# Side-chain changes in a minibinder against a DUF2591 protein

Our target was a bacterial DUF2591 domain-containing protein.

Target sequence: MTDLIEVKTADLTGHALDWAVAQAEGLEVFLVGPQYHVPWRVFWKKRGQALQWDVLYNPHEDWALGGLLIEKNMVSLHCPQSTDDVWAAWVITDKGEFCQPGDTALVAACRAIVSAKLGDTVQVPKELMP

Starting binder sequence: QVSEDELSHFDWAAFYYFTKSIRAIARGRASEDDYEYFPEREAHMKEKGMLQFLTEEQRENYEIAEEEIRRRQ

A model of the two together, with the target as the first chain:
């Protein structure tokens, strides 16, 4: 049984952020519990020509996943302008402008996508929290 | 007989981690965790009959990983 907790989109990190991106993208994902020193993680069935197996869903850190999301959602990125600055990302829709910070470009982009589609707070499984 | 329908998401996640770990060992990029957890991961794959799902490249990685584990003893 997975309990959900409310988290501000701007505070989402790690695999909780990955979960939120999956929800924003309408993806069917599976929570997989701890094994072999690895904590709870998000998995999905990636389809192709060969056999289809569950694979890790980690767009917050995997450029192969995150890059496709940036292109699909037309994400704008702004790099840090000083040592005290962070990445920023924008998603612009008919509903408005959704800007989010991040320690990396992918984190900022993922948060911007989540805020645009799910809003400023989201429900995430507590097991995915750091 | 292969029965993919009887394997859980936990089993498939274990397969995912196994294939990445044996690749890391085979390519000389393994962490100590890869060596430490190899017996448990391998036992899981054998128990569930999942070694049959390895691609040719993954089987080669697996053979190299087994040899490296033996060598480290």
């Amino acid at each position: 049984m997975t309990d959900l907790i409310e988290v501000k989109t701007a505070d989402l990190t790690g695999h909780a952020l990955d979960w939120a991106v999956a929800q924003a993208e309408g993806l069917e994902v599976f929570l997989v519990g701890p094994q072999y020193h690895v904590p709870w993680r998000v998995f999905w069935k990636k389809r192709g020509q060969a056999l289809q197996w569950d694979v890790l869903y980690n767009p917050h850190e995997d450029w192969a996943l995150g890059g496709l999301l940036i292109e699909k959602n037309m994400v704008s990125l702004h790099c840090p302008q000083s040592t005290d600055d962070v990445w920023a990302a924008w998603v612009i829709t008919d509903k408005g402008e959704f800007c989010q910070p991040g320690d990396t470009a992918l984190v900022a982009a993922c948060r911007a996508i989540v805020s645009a589609k799910l809003g400023d707070t989201v429900q995430v499984p507590k097991e995915l929290m750091p | 007989q292969v029965s993919e329908d009887e394997l859980s998401h936990f089993d498939w996640a274990a397969f995912y981690y196994f294939t990445k770990s044996i690749r890391a060992i085979a390519r000389g990029r393994a962490s100590e965790d890869d060596y430490e957890y190899f017996p448990e991961r391998e036992a899981h794959m054998k128990e569930k009959g999942m070694l049959q799902f390895l691609t040719e490249e993954q089987r080669e990685n697996y053979e190299i990983a087994e040899e490296e584990i033996r060598r480290r003893q």

All the structures and outcomes here were predicted by a model rather than measured, and real binding may differ.

## R41M

The mutant R41M, set against the starting design, was predicted to bind better. In the binder's second helix, Arg41 lay against the target's Tyr36, and methionine kept that contact, perhaps suiting the ring better as an uncharged neighbour. Elsewhere, binder Tyr17 gained contact with Tyr36, while binder Ala14 lost its backbone hydrogen bond to target Gln35. This mutant became our baseline, the design on which further changes were made.

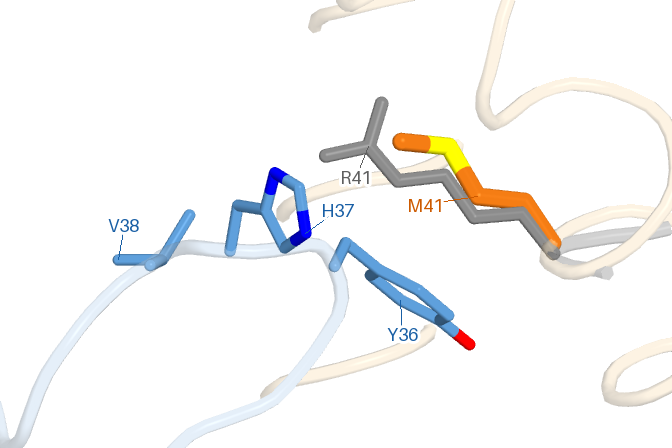
R41M near target Tyr36, His37 and Val38, with the old side chain in gray, the new one in orange and target residues in blue. Each close-up shows one of several predicted models, with close polar atoms joined by dashes; the description keeps to bonds found in a majority of the models.

## F10D/A13Q

When F10D/A13Q was introduced, predicted binding weakened sharply. In the first helix, Phe10 had rested on target Gln35 and hydrogen-bonded to it through the binder backbone, while Ala13 had fitted against target Val32 and Phe43. The mutant could not be placed reliably. A polar glutamine may have crowded that hydrophobic spot, but we could not separate its effect from the aspartate's.

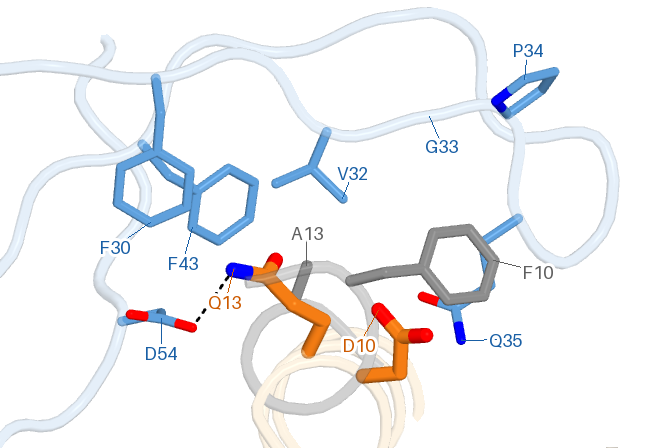
F10D/A13Q with target Val32, Gln35 and Phe43.

## H9W

Consider H9W, which the model expected to bind far worse than the baseline. His9, in the first helix, had touched target Phe30 and hydrogen-bonded to target Asp54. With tryptophan, no dependable arrangement emerged. Its larger ring system may have been unable to meet both partners in the space that histidine occupied.

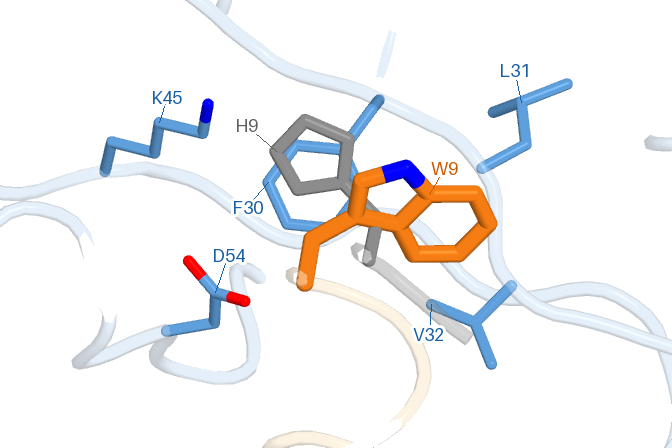
H9W with target Phe30, Val32 and Asp54.

## W12H/Y17V

W12H/Y17V left the binder's modelled hold much looser. Within the first helix, His12 kept tryptophan's contacts with target Trp53 and Asp54 and added a hydrogen bond to the Asp54 backbone. Binder Leu7 and Met50 also reached Trp53. But where Tyr17 had spanned target Gln35, Tyr36, Val38 and Phe43, valine met only Tyr36. That lost coverage was a plausible cause, although neither change was tried alone.

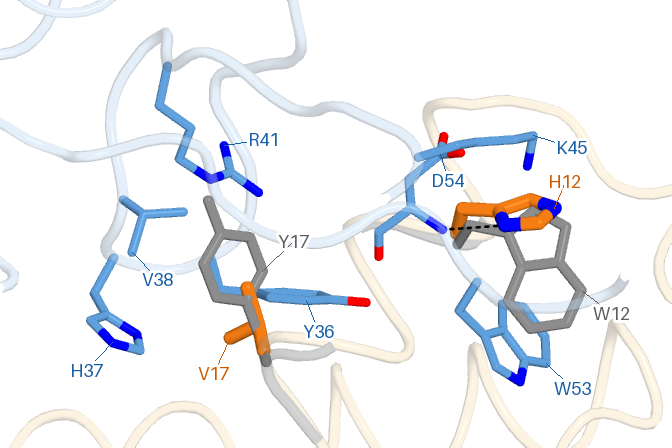
W12H/Y17V with target Tyr36, Val38, Trp53 and Asp54.

## Y37W/M41Q

The predicted outcome of Y37W/M41Q was a loss in binding. In the second helix, Trp37 still lay against target Tyr36 and His37, but lacked the hydrogen bond that tyrosine had made to His37. Gln41, like methionine, touched Tyr36. Either the missing hydroxyl or a more polar neighbour for the target's ring could have been responsible.

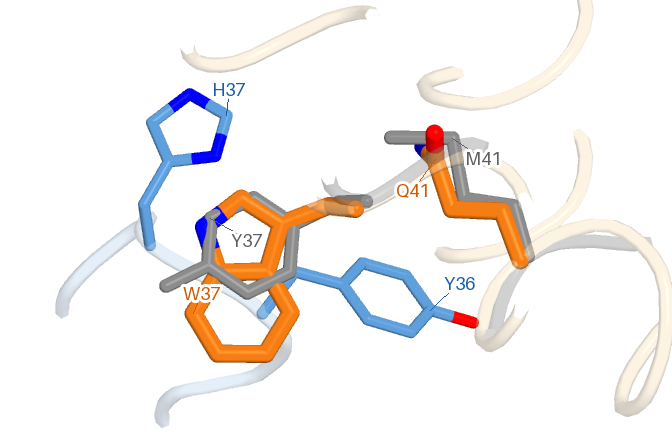
Y37W/M41Q with target Tyr36 and His37.

## Y16I

Y16I, compared with the baseline, came out far worse in the prediction. Tyr16, on the first helix, had covered a hydrophobic patch formed by target strand residues Phe43, Val55 and Leu56. With isoleucine, the binder's position became uncertain. A short, branched side chain probably could not stand in for a broad ring.

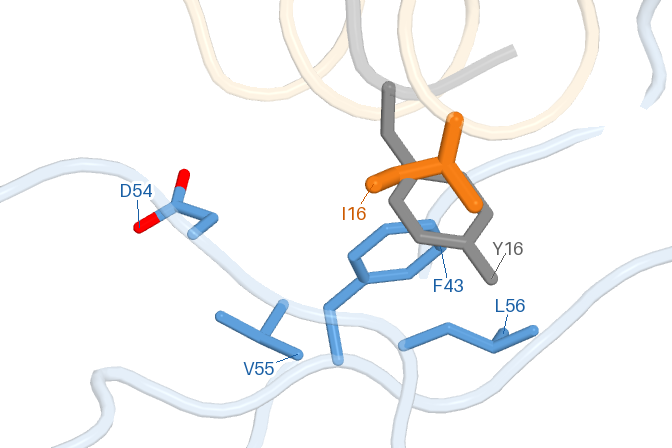
Y16I with target Phe43, Val55 and Leu56.

## H9Y

Once H9Y was put into the binder, computed binding fell steeply. Histidine's contacts with target Phe30 and Asp54 gave way to a complex too uncertain to interpret. Tyrosine, like tryptophan, offered a ring and a hydrogen-bond donor, so histidine's compact shape, or its ability to carry positive charge beside Asp54, may have mattered.

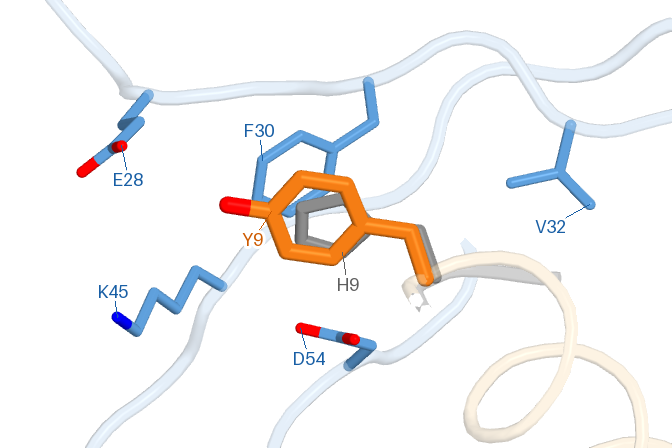
H9Y with target Phe30, Lys45 and Asp54.

## A14L

Now take A14L, which greatly worsened predicted binding. Ala14, on the first helix, had its methyl group against Tyr36 in a target loop. The model found no convincing placement for the leucine mutant. The likely reading was that helix and loop approached too closely to admit a larger side chain.

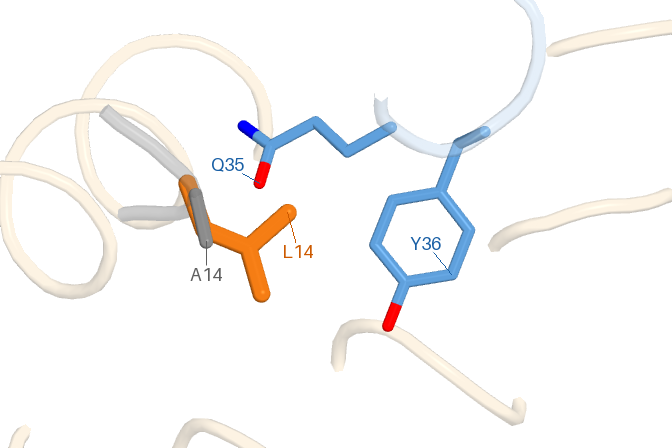
A14L with target Gln35 and Tyr36.

## Y16L

Y16L made the expected grip on the target far weaker than the baseline's. We had no trustworthy structure to show whether leucine reached tyrosine's former partners, target Phe43, Val55 and Leu56. Together with the isoleucine result, this suggested that hydrophobicity alone was insufficient, and that the patch favored tyrosine's reach or flat face.

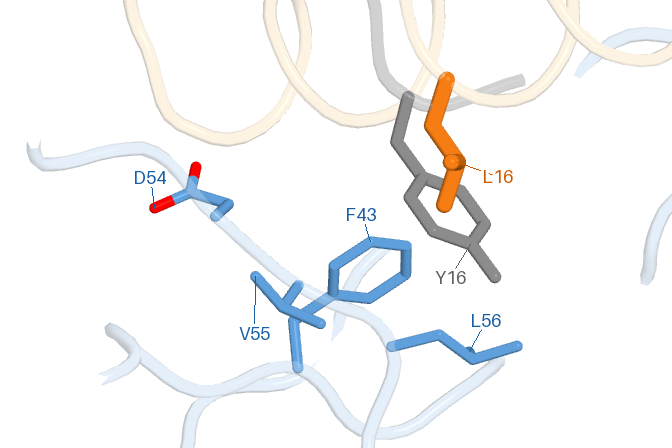
Y16L with target Phe43, Val55 and Leu56.

## Y17Q/Y37R

For Y17Q/Y37R, the computed result was a large loss. Gln17 only grazed the target's Val38 and Arg41, giving up tyrosine's spread across Gln35, Tyr36, Val38 and Phe43. Binder Arg37 stayed against target Tyr36 and hydrogen-bonded to its backbone, but let go of His37. Binder Ala14 regained its backbone bond to Gln35, and binder His44 settled against Tyr36. Those gains apparently could not make up for replacing the tyrosines.

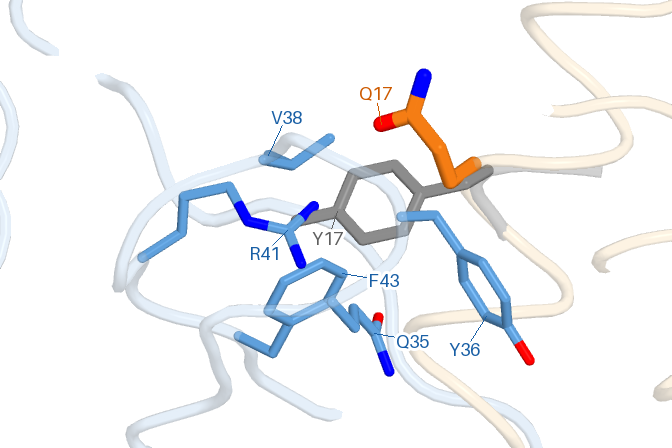
Y17Q with target Gln35, Tyr36, Val38, Arg41 and Phe43.

## H9I/Y16I

H9I/Y16I, judged against the baseline, was predicted to bind far worse. Isoleucine could offer neither His9's side-chain hydrogen bond to target Asp54 nor Tyr16's ring over target Phe43, Val55 and Leu56, and the binding geometry was left unresolved. Since Y16I had been very damaging alone, we learned little about H9I itself.

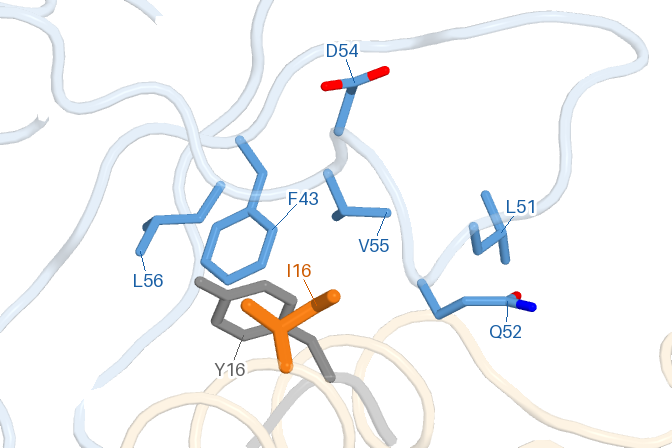
Y16I with target Phe43, Asp54, Val55 and Leu56.

## F10R/W12G

When F10R/W12G was introduced into the first helix, predicted binding improved. Arg10 preserved phenylalanine's packing and backbone hydrogen bond with target Gln35, and added hydrogen bonds to the backbone of target Gly33 and Pro34. Gly12 lost tryptophan's contact with target Trp53 and merely brushed Asp54.

Arginine's long, donor-rich side chain plausibly suited the loop's carbonyl oxygens, but removing the bulky tryptophan might also have helped, so the credit belonged to the pair. Both changes joined R41M in the new baseline.

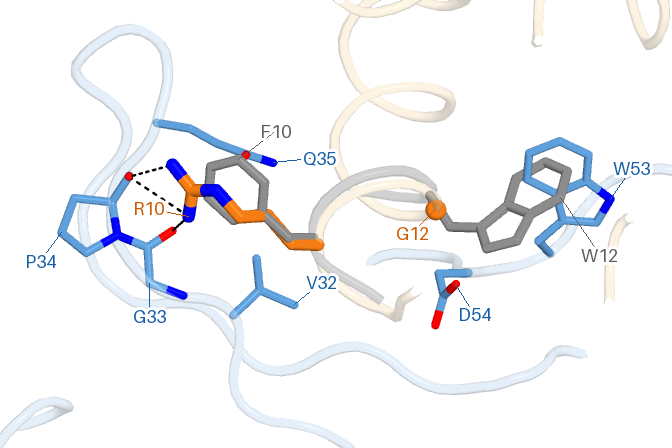
F10R/W12G with target Gly33, Pro34, Gln35, Trp53 and Asp54.

## Y17L

Consider Y17L, which was modelled as binding far worse than this new baseline. Of tyrosine's target partners, Gln35, Tyr36, Val38 and Phe43, leucine retained only Val38, and binder Ala14 also lost touch with Tyr36. Here we saw position 17 changed on its own. As the valine and glutamine mutants had hinted, tyrosine seemed to bridge the target's loop and strand in a way smaller side chains could not.

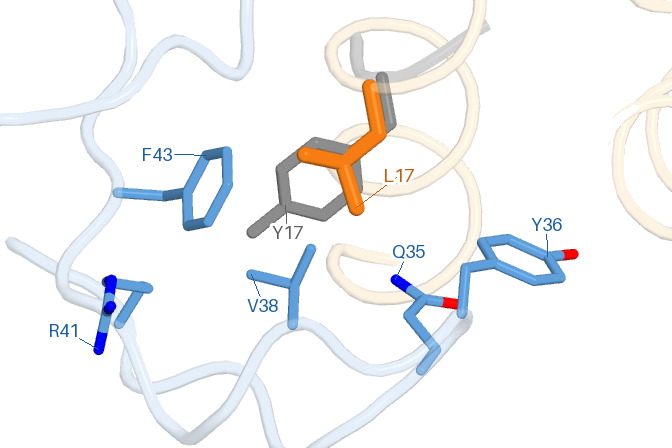
Y17L with target Gln35, Tyr36, Val38 and Phe43.

## E4I/A13I

E4I/A13I loosened the predicted hold drastically. Glu4, in a loop near the binder's amino terminus, had leaned on target Leu51, and Ala13 on target Val32 and Phe43. No credible complex was obtained for the mutant. Both polar and hydrophobic replacements of Ala13 had now fared badly, which pointed to limited room, though each came with another change.

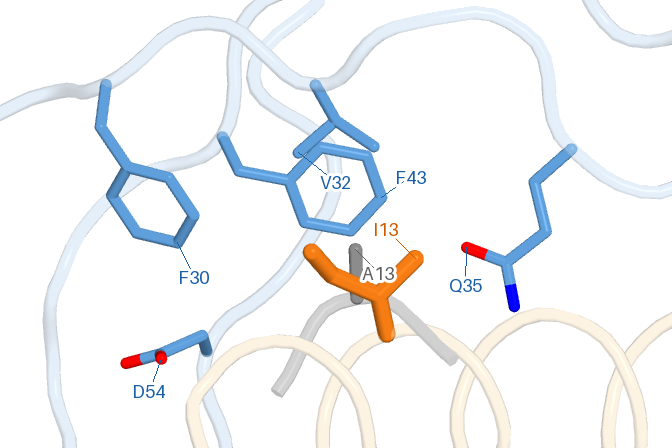
A13I with target Phe30, Val32 and Phe43.

## V2L

The expected effect of V2L on binding was essentially no change. Neither valine nor leucine at this position in the binder's amino-terminal loop made lasting contact with the target, so the conservative swap presumably had little to act on. The baseline kept Val2.

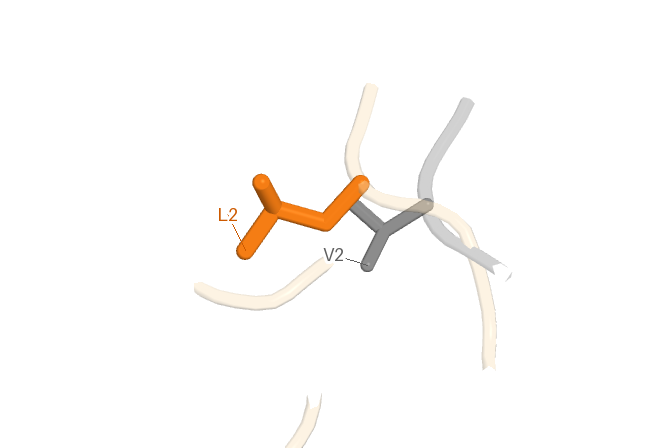
V2L, with no target residue near enough to be drawn.

## A14I

A14I, relative to the baseline, gave much poorer computed binding. Alanine had sat against target Tyr36, whereas the larger isoleucine only skimmed Gln35 and Tyr36. Other binder residues suffered too: Arg10 lost its backbone hydrogen bond to Gln35, Tyr17 its contact with Gln35, and Glu4 its contact with target Leu51. Extra bulk seemed to wedge the proteins apart, which would also fit the leucine result.

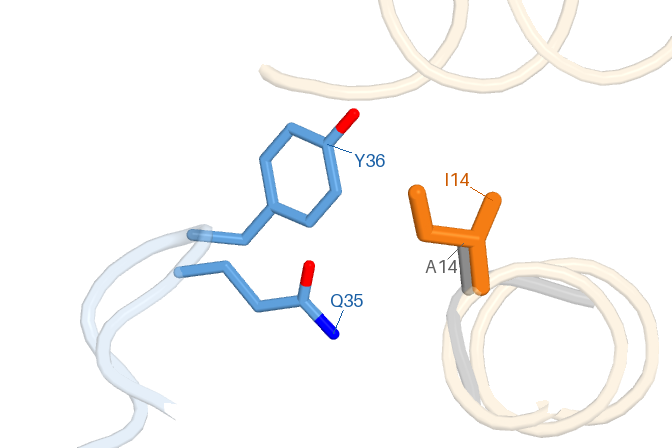
A14I with target Gln35 and Tyr36.

## R10N/M41V

With R10N/M41V in the binder, predicted binding weakened greatly. Asn10 kept the backbone hydrogen bond to target Gln35 but lost arginine's packing there and its bonds to target Gly33 and Pro34. Binder Tyr17 also slipped off Gln35. Val41 maintained methionine's contact with target Tyr36, and binder His44 came to rest against that ring. Asparagine's shorter reach offered an explanation, although valine might have contributed.

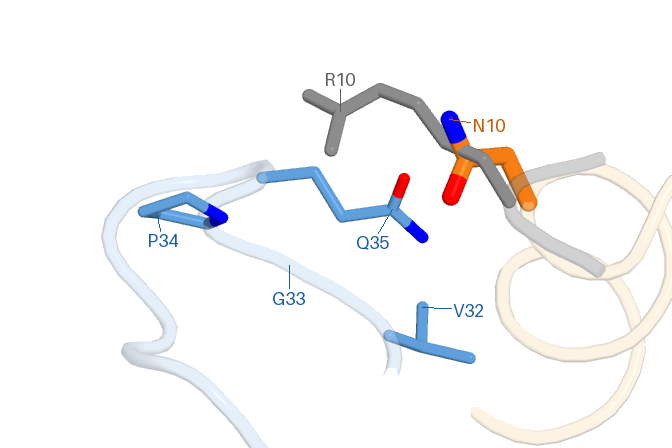
R10N with target Gly33, Pro34 and Gln35.

## F10R/W12G/R41M and what the target favored

The best design overall carried F10R/W12G/R41M. It was predicted to bind better than the starting design, and its interface was modelled with confidence.

Final binder sequence: QVSEDELSHRDGAAFYYFTKSIRAIARGRASEDDYEYFPEMEAHMKEKGMLQFLTEEQRENYEIAEEEIRRRQ

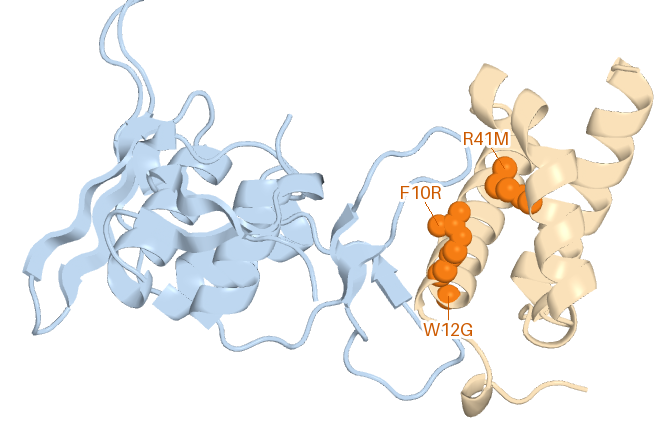
The whole final complex, with the target in pale blue, the binder in pale orange and the side chains changed by F10R/W12G/R41M as orange spheres.

So what did this target want? In the predictions, the binder's first helix carried most of the interface. They favored histidine at 9 beside target Phe30 and Asp54, tyrosine at 16 over the hydrophobic strand patch, and tyrosine at 17 between loop and strand. Small alanines suited 13 and 14. Arginine at 10, reaching the target loop's backbone, was favored together with glycine at 12.

On the second helix, the predictions favored methionine at 41 against target Tyr36 and, less certainly, tyrosine at 37 hydrogen-bonded to target His37. Binder Glu40 and His44 also met Tyr36, and binder Phe15 and Phe53 met target Trp53, but these were never varied.

The changes to avoid, by these predictions, were larger rings at 9, smaller non-aromatic side chains at 16 or 17, and added bulk at 14 and probably at 13.